Biochemist: What surface of the target does this binder cover?

Structural biologist: The target is a Bacillaceae nucleotidyltransferase, and the modelled site is a patch of helices and loops where its N-terminal region meets later parts of the chain. All structures and binding changes here are computed predictions, not measurements.

Biochemist: The target sequence is: MHFQPVLKLLEEHEVPYSIGGSLLLFLKGLPVQPNDVDLLVKPENFTQAKQVLQKRAVQTEDKPPQGCYSTKACTTFTVLDDIQVDLMTDFAITYKDNLFRMPFTAVMEQTAVGILPLSSMEAWYVMYWLLPRKKEKRKLMENYFRLHGLPNRKILEEARRIGMPAEADHAISKLLRKL

The starting 69-residue minibinder is: PDYRNYTLDELLNGIFDKKEWAKALRAGDREAAFRYLKILGDAHEQARKTGKVEEFFRWHRAFLAELRK

Backbone model:
């Protein structure tokens, strides 16, 4: 299944976006199946991005903030043959009253499929400690960091200052000490 | 195309054509490059199902190293 039509649609309407989640990991060379498309936009672009993607969506579901999920807005689309797209702005998770909000980052990077706007690996690593069932992705990302370093290490430092679960804090401290 | 009945070796060394992929990438043909990306996704899923994820990971790292040449 191709993700290109989703990305092309936003590009044709000149909506600035960045790629996160499993597609980001795959584009960075991690051996994950890119089943979903996680797209981040700034708050001022969310309504336009949502309207653009709705034109091609079979199904749409708005996900309001709930529990620990503190994201300002998230809409999930089903497009084409079972491709799921999560469109988010101000992606955020609360842990024990501490808010971790993903900064918007869109770095144009050469990938196996061309130049694409990518989110930060460090930010998604932090989020994967705060989301359930992401241990395998965290392991792959830790190996990636060992091979390529931590160009955005301040994100990891800030996560520790905000306050992470003990296991996450230990893992992040280990990366920061060695890299 | 349906690659579910292909082995990891057939996908990575038979079906995935590095030369045609590289041609598509150089030409800016993102749609063609995505078609080859799907083959790699199918190869990863096959590797996961057959206990060969380490083999796929080694191949994938070598592939990305070639991309940077």
């Amino acid at each position: 299944m191709h993700f290109q039509p989703v990305l092309k649609l936003l590009e044709e309407h000149e909506v600035p976006y960045s790629i996160g989640g499993s597609l980001l990991l795959f584009l960075k060379g991690l051996p994950v199946q890119p089943n979903d498309v996680d797209l981040l936009v700034k708050p001022e672009n969310f309504t336009q991005a949502k309207q653009v993607l709705q034109k091609r969506a079979v199904q749409t579901e708005d996900k309001p903030p709930q529990g620990c999920y503190s994201t300002k807005a998230c809409t999930t689309f089903t497009v084409l043959d079972d491709i799921q797209v999560d469109l988010m702005t101000d992606f955020a998770i609360t842990y024990k009253d501490n808010l971790f909000r993903m900064p918007f980052t869109a770095v144009m990077e050469q990938t196996a499929v061309g130049i694409l706007p990518l989110s930060s690996m460090e930010a998604w690593y932090v989020m994967y400690w705060l989301l359930p069932r992401k241990k395998e992705k965290r392991k792959l990302m830790e190996n990636y960091f060992r091979l390529h370093g931590l160009p955005n290490r301040k994100i990891l430092e800030e996560a520790r200052r905000i306050g992470m679960p003990a296991e996450a804090d230990h893992a992040i401290s280990k990366l920061l000490r060695k890299l | 195309p349906d690659y579910r009945n292909y082995t990891l070796d057939e996908l990575l060394n038979g079906i995935f054509d590095k030369k045609e992929w590289a041609k598509a990438l150089r030409a800016g043909d993102r749609e063609a490059a995505f078609r080859y990306l799907k083959i790699l996704g199918d190869a990863h899923e096959q590797a996961r199902k057959t206990g060969k994820v380490e083999e796929f990971f080694r191949w994938h790292r070598a592939f990305l190293a070639e991309l940077r040449k």

What happens with binder mutations R30Q and E45L in helix 3, plus L64V in helix 4?

Structural biologist: The parent, meaning the best design so far, has no reliable placement, so its contacts are unknown. Predicted affinity is lower for this variant. Its placement is also uncertain, leaving no structural explanation.

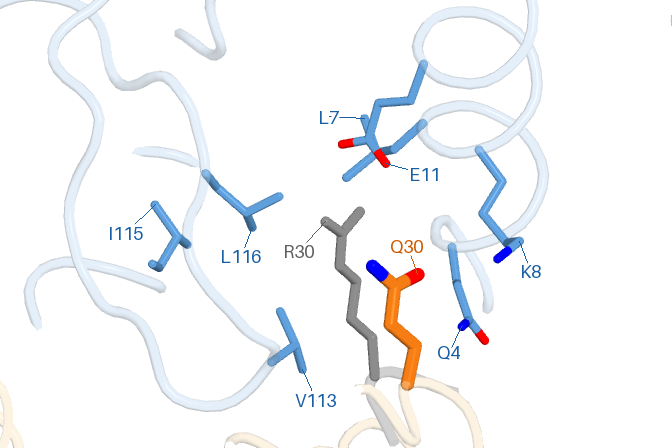
R30Q, with the old side chain gray, the new one orange, and target residues including Glu11 and Ile115 blue. Here and below, any dashes link polar atoms that lie close in one sampled model; only those that persist from model to model count as bonds in the text.

Biochemist: What about E31H in helix 3, with F56D and H60D in helix 4?

Structural biologist: These are expected to reduce affinity. Docking remains unresolved, though two aspartates might destabilize helix 4.

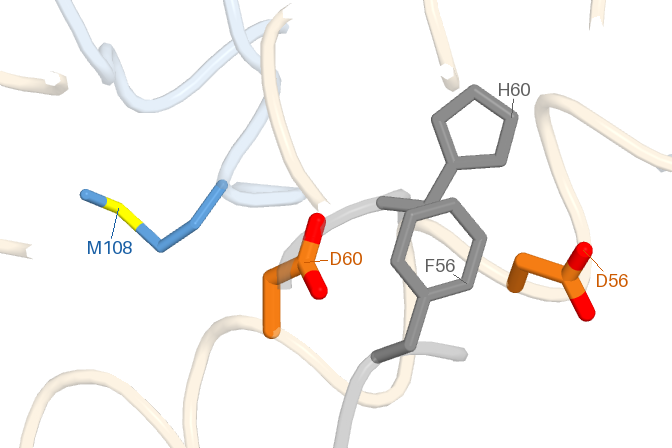
H60D and F56D near target Met108, with the parent overlaid on the new pose.

Biochemist: And G41A alone, in helix 3?

Structural biologist: Predicted affinity is essentially unchanged. Alanine generally suits helices better than glycine, but no dependable pose emerges, and the parent stays.

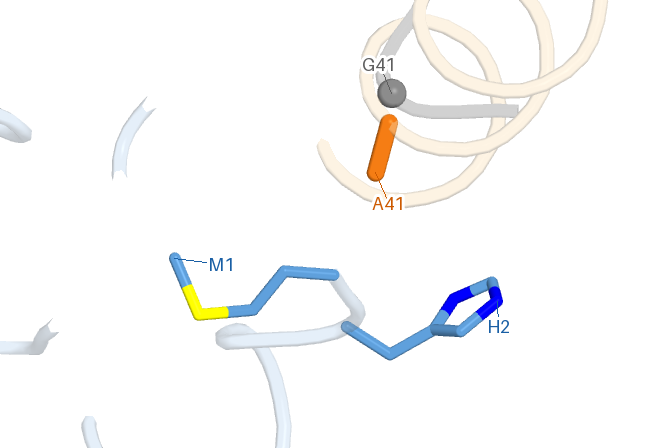
G41A near target Met1 and His2, with the parent overlaid on the new pose.

Biochemist: How do K38F and E45D in helix 3 fare alongside L64K?

Structural biologist: That variant is predicted to bind more weakly. Its position is too uncertain for contacts to say why.

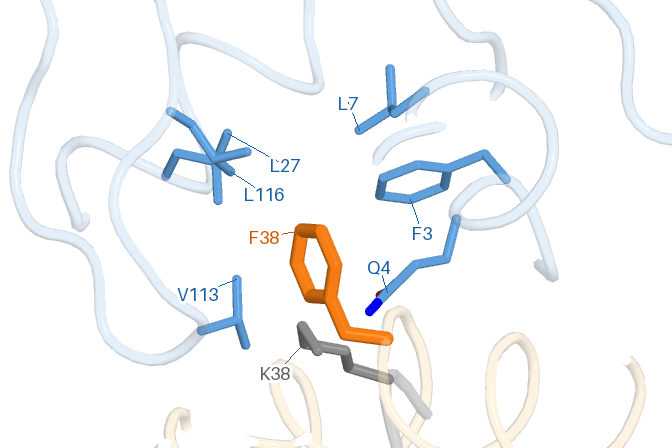
K38F near target Phe3, Gln4 and Leu7, with the parent overlaid on the new pose.

Biochemist: What about E31Q and F34Y in helix 3, with F57L in helix 4?

Structural biologist: Predicted affinity is lower, again without a trustworthy interface to interpret.

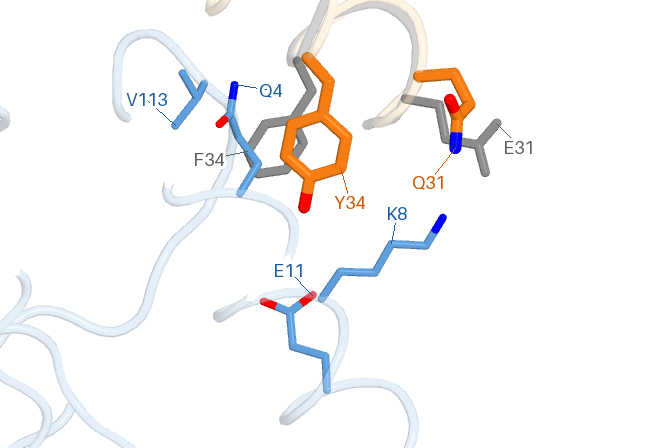
F34Y and E31Q near target Lys8 and Glu11, with the parent overlaid on the new pose.

Biochemist: And L25F in helix 2, with K38E and H44Y in helix 3?

Structural biologist: Together they are expected to enhance affinity greatly, and this variant becomes the parent. It has a defined pose: binder Phe25 rests on target Val113 and Gly114, Tyr44 lies against target Met1, Phe26 and Gln33, and Glu38 grazes target His2 and Gln4. The rings may anchor opposite ends of the site, but no single mutation can take the credit.

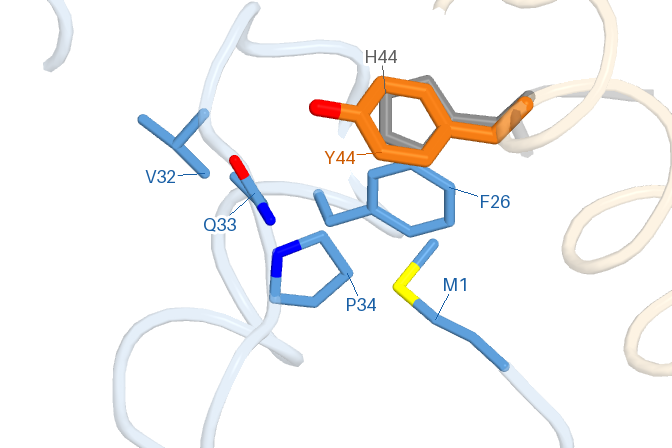
H44Y near target Met1, Phe26 and Gln33, with the old binder overlaid on the new pose.

Biochemist: What does F25I do to that position beside target Val113 and Gly114?

Structural biologist: The variant is predicted to bind far more weakly, and the defined pose disappears. Hydrophobicity alone seems insufficient; a flat ring may fit better than a beta-branched side chain.

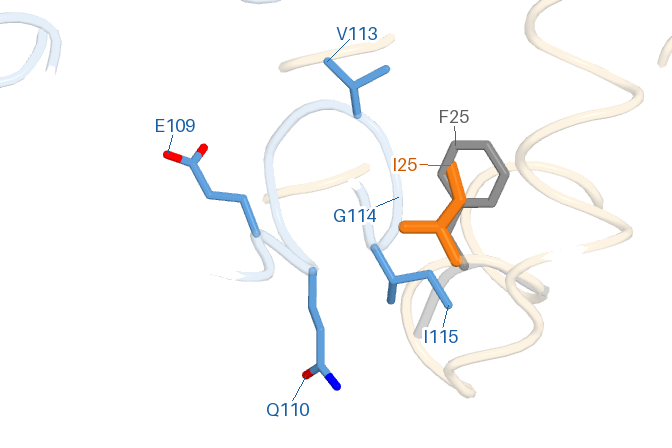
F25I overlaid on the parent's pose, near target Val113, Gly114 and Ile115.

Biochemist: And R30H?

Structural biologist: Binder Arg30 forms a salt bridge with target Glu11 and lies against Ile115, hydrogen-bonding to its backbone. The mutation is expected to reduce affinity. Histidine keeps the packing but neither polar interaction, probably because it is shorter and mostly uncharged.

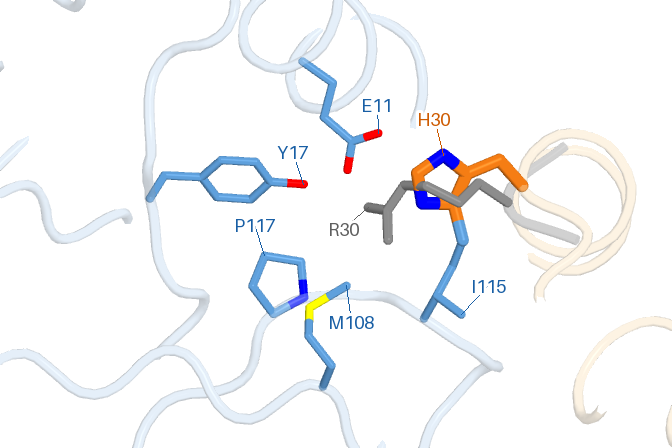
R30H with target Glu11 and Ile115.

Biochemist: What about A33L, in helix 3?

Structural biologist: Binder Ala33 only brushes target Val113, Ile115 and Leu116. Predicted affinity is higher with leucine, which is carried forward. It nestles against Ile115 and Leu116, plausibly filling hydrophobic space. Elsewhere, binder Glu45 gains a hydrogen bond to the target Met1 backbone, while Phe25 loses its packing against target Val113, and Phe34 against target Gln4 and Leu116.

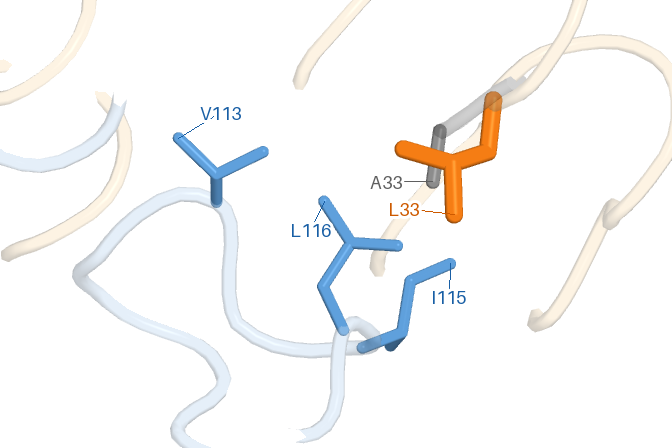
A33L with target Val113, Ile115 and Leu116.

Biochemist: How about Y36F and D42L in helix 3, with L64V?

Structural biologist: Binder Tyr36 skims target Val113, Asp42 packs and hydrogen-bonds with target His2, and Leu64 meets target Lys28 and Val113. Predicted affinity is much lower. Phe36 has no persistent contact, Leu42 hardly reaches His2, and Val64 sits on target Lys28 and Gly29. Despite new hydrogen bonds elsewhere, binder Tyr44 and Phe57 lose packing against target Phe26 and Leu30, respectively, which may explain the cost.

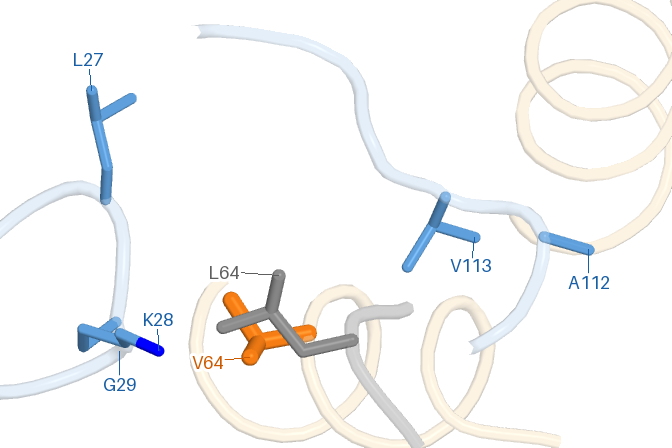
L64V with target Lys28, Gly29 and Val113.

Biochemist: And W21Y, in helix 2?

Structural biologist: Binder Trp21 makes no consistent target contact. The variant is predicted to bind about as tightly as the parent, which stays. Tyrosine likewise fails to engage the target, probably explaining the indifference.

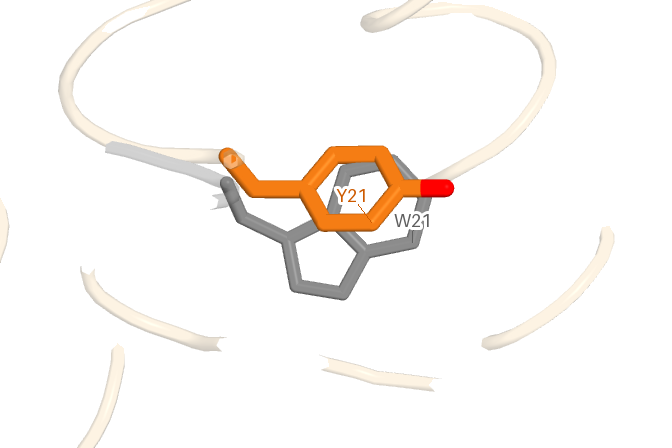
W21Y, with no target residue close enough to draw.

Biochemist: What about F25L and F34M, with R68F in helix 4?

Structural biologist: Binder Phe25 now just grazes target Ile115, Phe34 covers target Leu7, Lys8 and Glu11, and Arg68 brushes target Tyr144 and His148. These mutations are expected to reduce affinity. Leu25 skims target Val113 and Ile115, Phe68 meets target Ala112, and Met34 retains only Lys8. The salt bridge from binder Glu31 to Lys8 also goes, as do hydrogen bonds to the target backbone at Met1 and Gly29. Poorer coverage of the target's first helix may contribute.

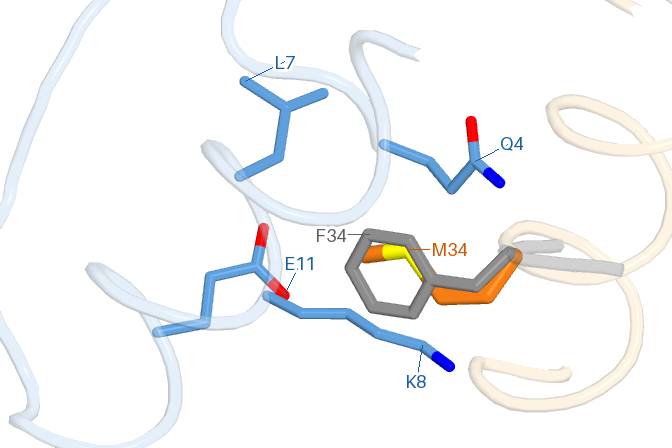
F34M with target Leu7, Lys8 and Glu11.

Biochemist: And L37A, E38V and L40F, all in helix 3?

Structural biologist: Binder Leu37 sits among target Phe3, Gln4 and Leu116, Glu38 against Gln4, and Leu40 against target Phe26. This variant is predicted to bind much more weakly. Ala37 meets target Val113 instead, Val38 disengages, and Phe40 spreads across target Met1, Phe26, Ala112 and Val113. Binder Arg30, Leu33 and Phe34 also lose contacts, suggesting that redistributing bulk unseats the helix.

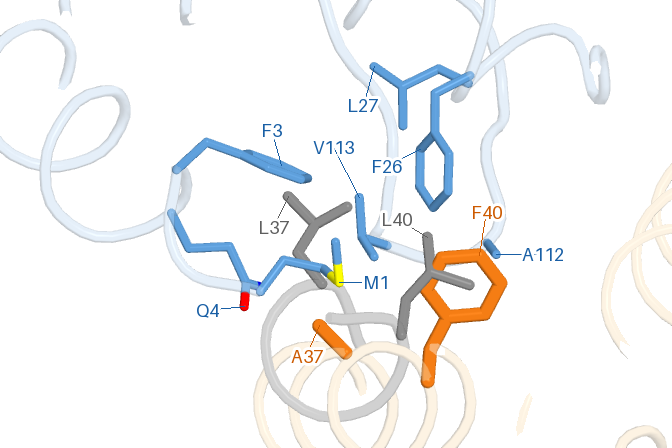
L37A and L40F with target Phe3, Phe26 and Val113.

Biochemist: What follows from F25H, E31R and R68A?

Structural biologist: Binder Phe25 and Arg68 touch the target only lightly, while Glu31 pairs with target Lys8. Predicted affinity is far lower, and no reliable pose remains. Arg31 might repel Lys8, but replacing Phe25 could matter too.

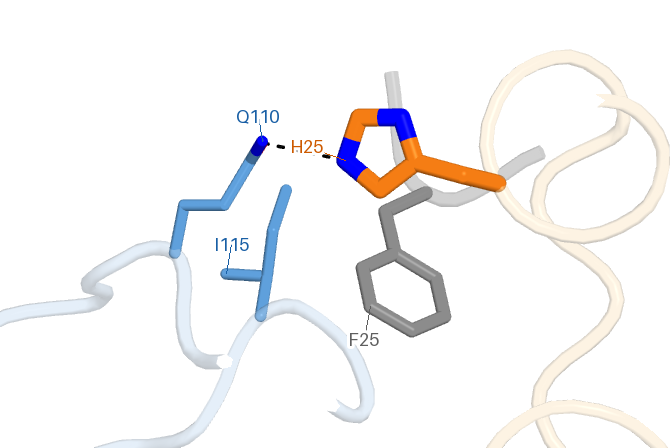
F25H with target Gln110 and Ile115.

Biochemist: And F34L, with F57M and L67I in helix 4?

Structural biologist: Binder Phe34 covers the target's first helix, Phe57 lies on target Phe26, Leu30 and Pro31, and Leu67 grazes target Ala112 and Val113. The combination is expected to reduce affinity sharply. Placement becomes uncertain, perhaps because two broad aromatic surfaces go at once.

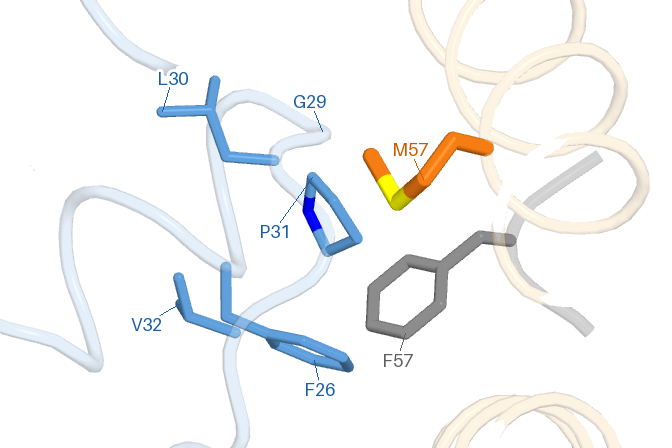
F57M with target Phe26, Leu30 and Pro31.

Biochemist: What about W21Y and G41A together with D42A?

Structural biologist: Binder Trp21 has no lasting contact, Gly41 scarcely reaches target Met1, and Asp42 hydrogen-bonds to target His2. This variant is predicted to bind more tightly and becomes the parent. Tyr21 and Ala42 make no stable contacts, but Ala41 and the binder's loop residue Arg4 now lie against His2. That packing may outweigh losing the hydrogen bond, binder Glu31's salt bridge and Glu45's packing on Met1. W21Y and G41A were each neutral in earlier parents, so D42A or the combination may be responsible.

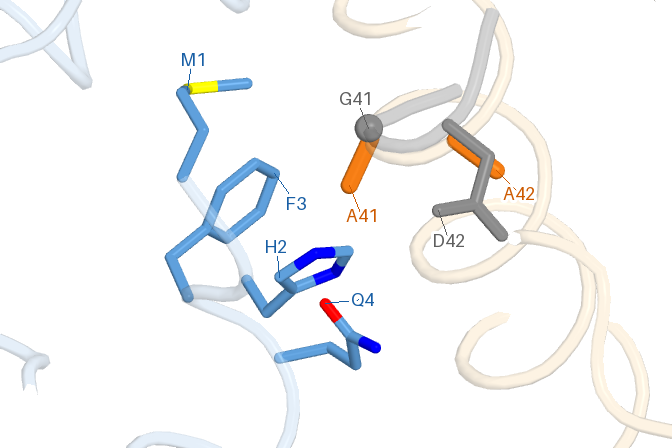
G41A and D42A with target Met1, His2, Phe3 and Gln4.

Biochemist: And R4Y and F25Q, with F63D in helix 4?

Structural biologist: Binder Arg4 rests on target His2, Phe25 brushes target Ile115, and Phe63 has no regular target partner. Predicted affinity is much lower, with no dependable pose. The phenylalanines might support the binder's own fold, but the contacts cannot settle that.

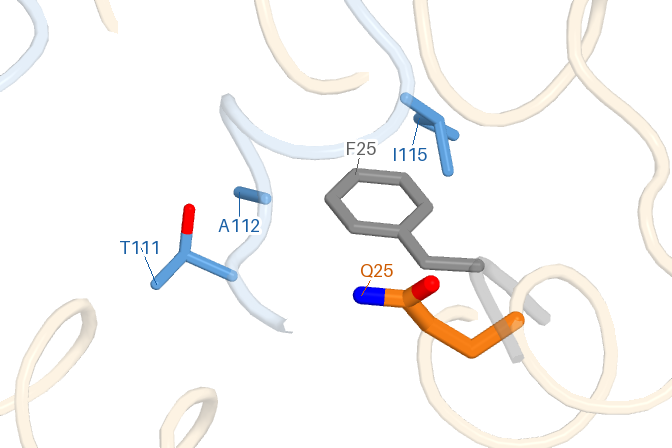
F25Q overlaid on the parent's pose, near target Thr111, Ala112 and Ile115.

Biochemist: Which design comes out best overall?

Structural biologist: The one carrying W21Y, L25F, A33L, K38E, G41A, D42A and H44Y. Its interface is confidently modelled, and its predicted affinity is far higher than the starting design's.

Its sequence is: PDYRNYTLDELLNGIFDKKEYAKAFRAGDREALFRYLEILAAAYEQARKTGKVEEFFRWHRAFLAELRK

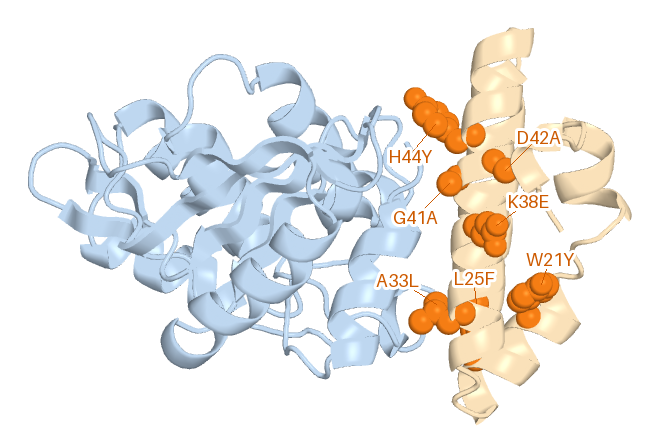
The final complex, with the target pale blue, the binder pale orange and side chains that differ from the start as orange spheres.

Biochemist: So what does this target want from a binder?

Structural biologist: The predictions favor a hydrophobic face on helices 3 and 4, edged with polar contacts. Leucines at binder positions 33, 37 and 40 cover target Leu116, Phe3 and Phe26. Aromatic Tyr44, Phe56 and Phe57 gather around that same Phe26, while binder Phe34 covers the target's first helix. Binder Leu64 and Leu67 extend the face to target Lys28, Thr111 and Ala112.

At the edges, the models favor a long, positive Arg30 reaching target Glu11 and the Ile115 backbone, and alanines at binder positions 41 and 42, near target His2. Binder His60 and Arg61 add hydrogen bonds to the target backbone at Phe26 and Gly29.

Single mutations support binder Phe25, despite its light contact, along with Arg30 and Leu33; the other preferences rest on grouped mutations or modelled contacts. The predictions argue against replacing the phenylalanines at 25, 34 and 57, shortening Arg30, or shifting bulk from position 37 to 40.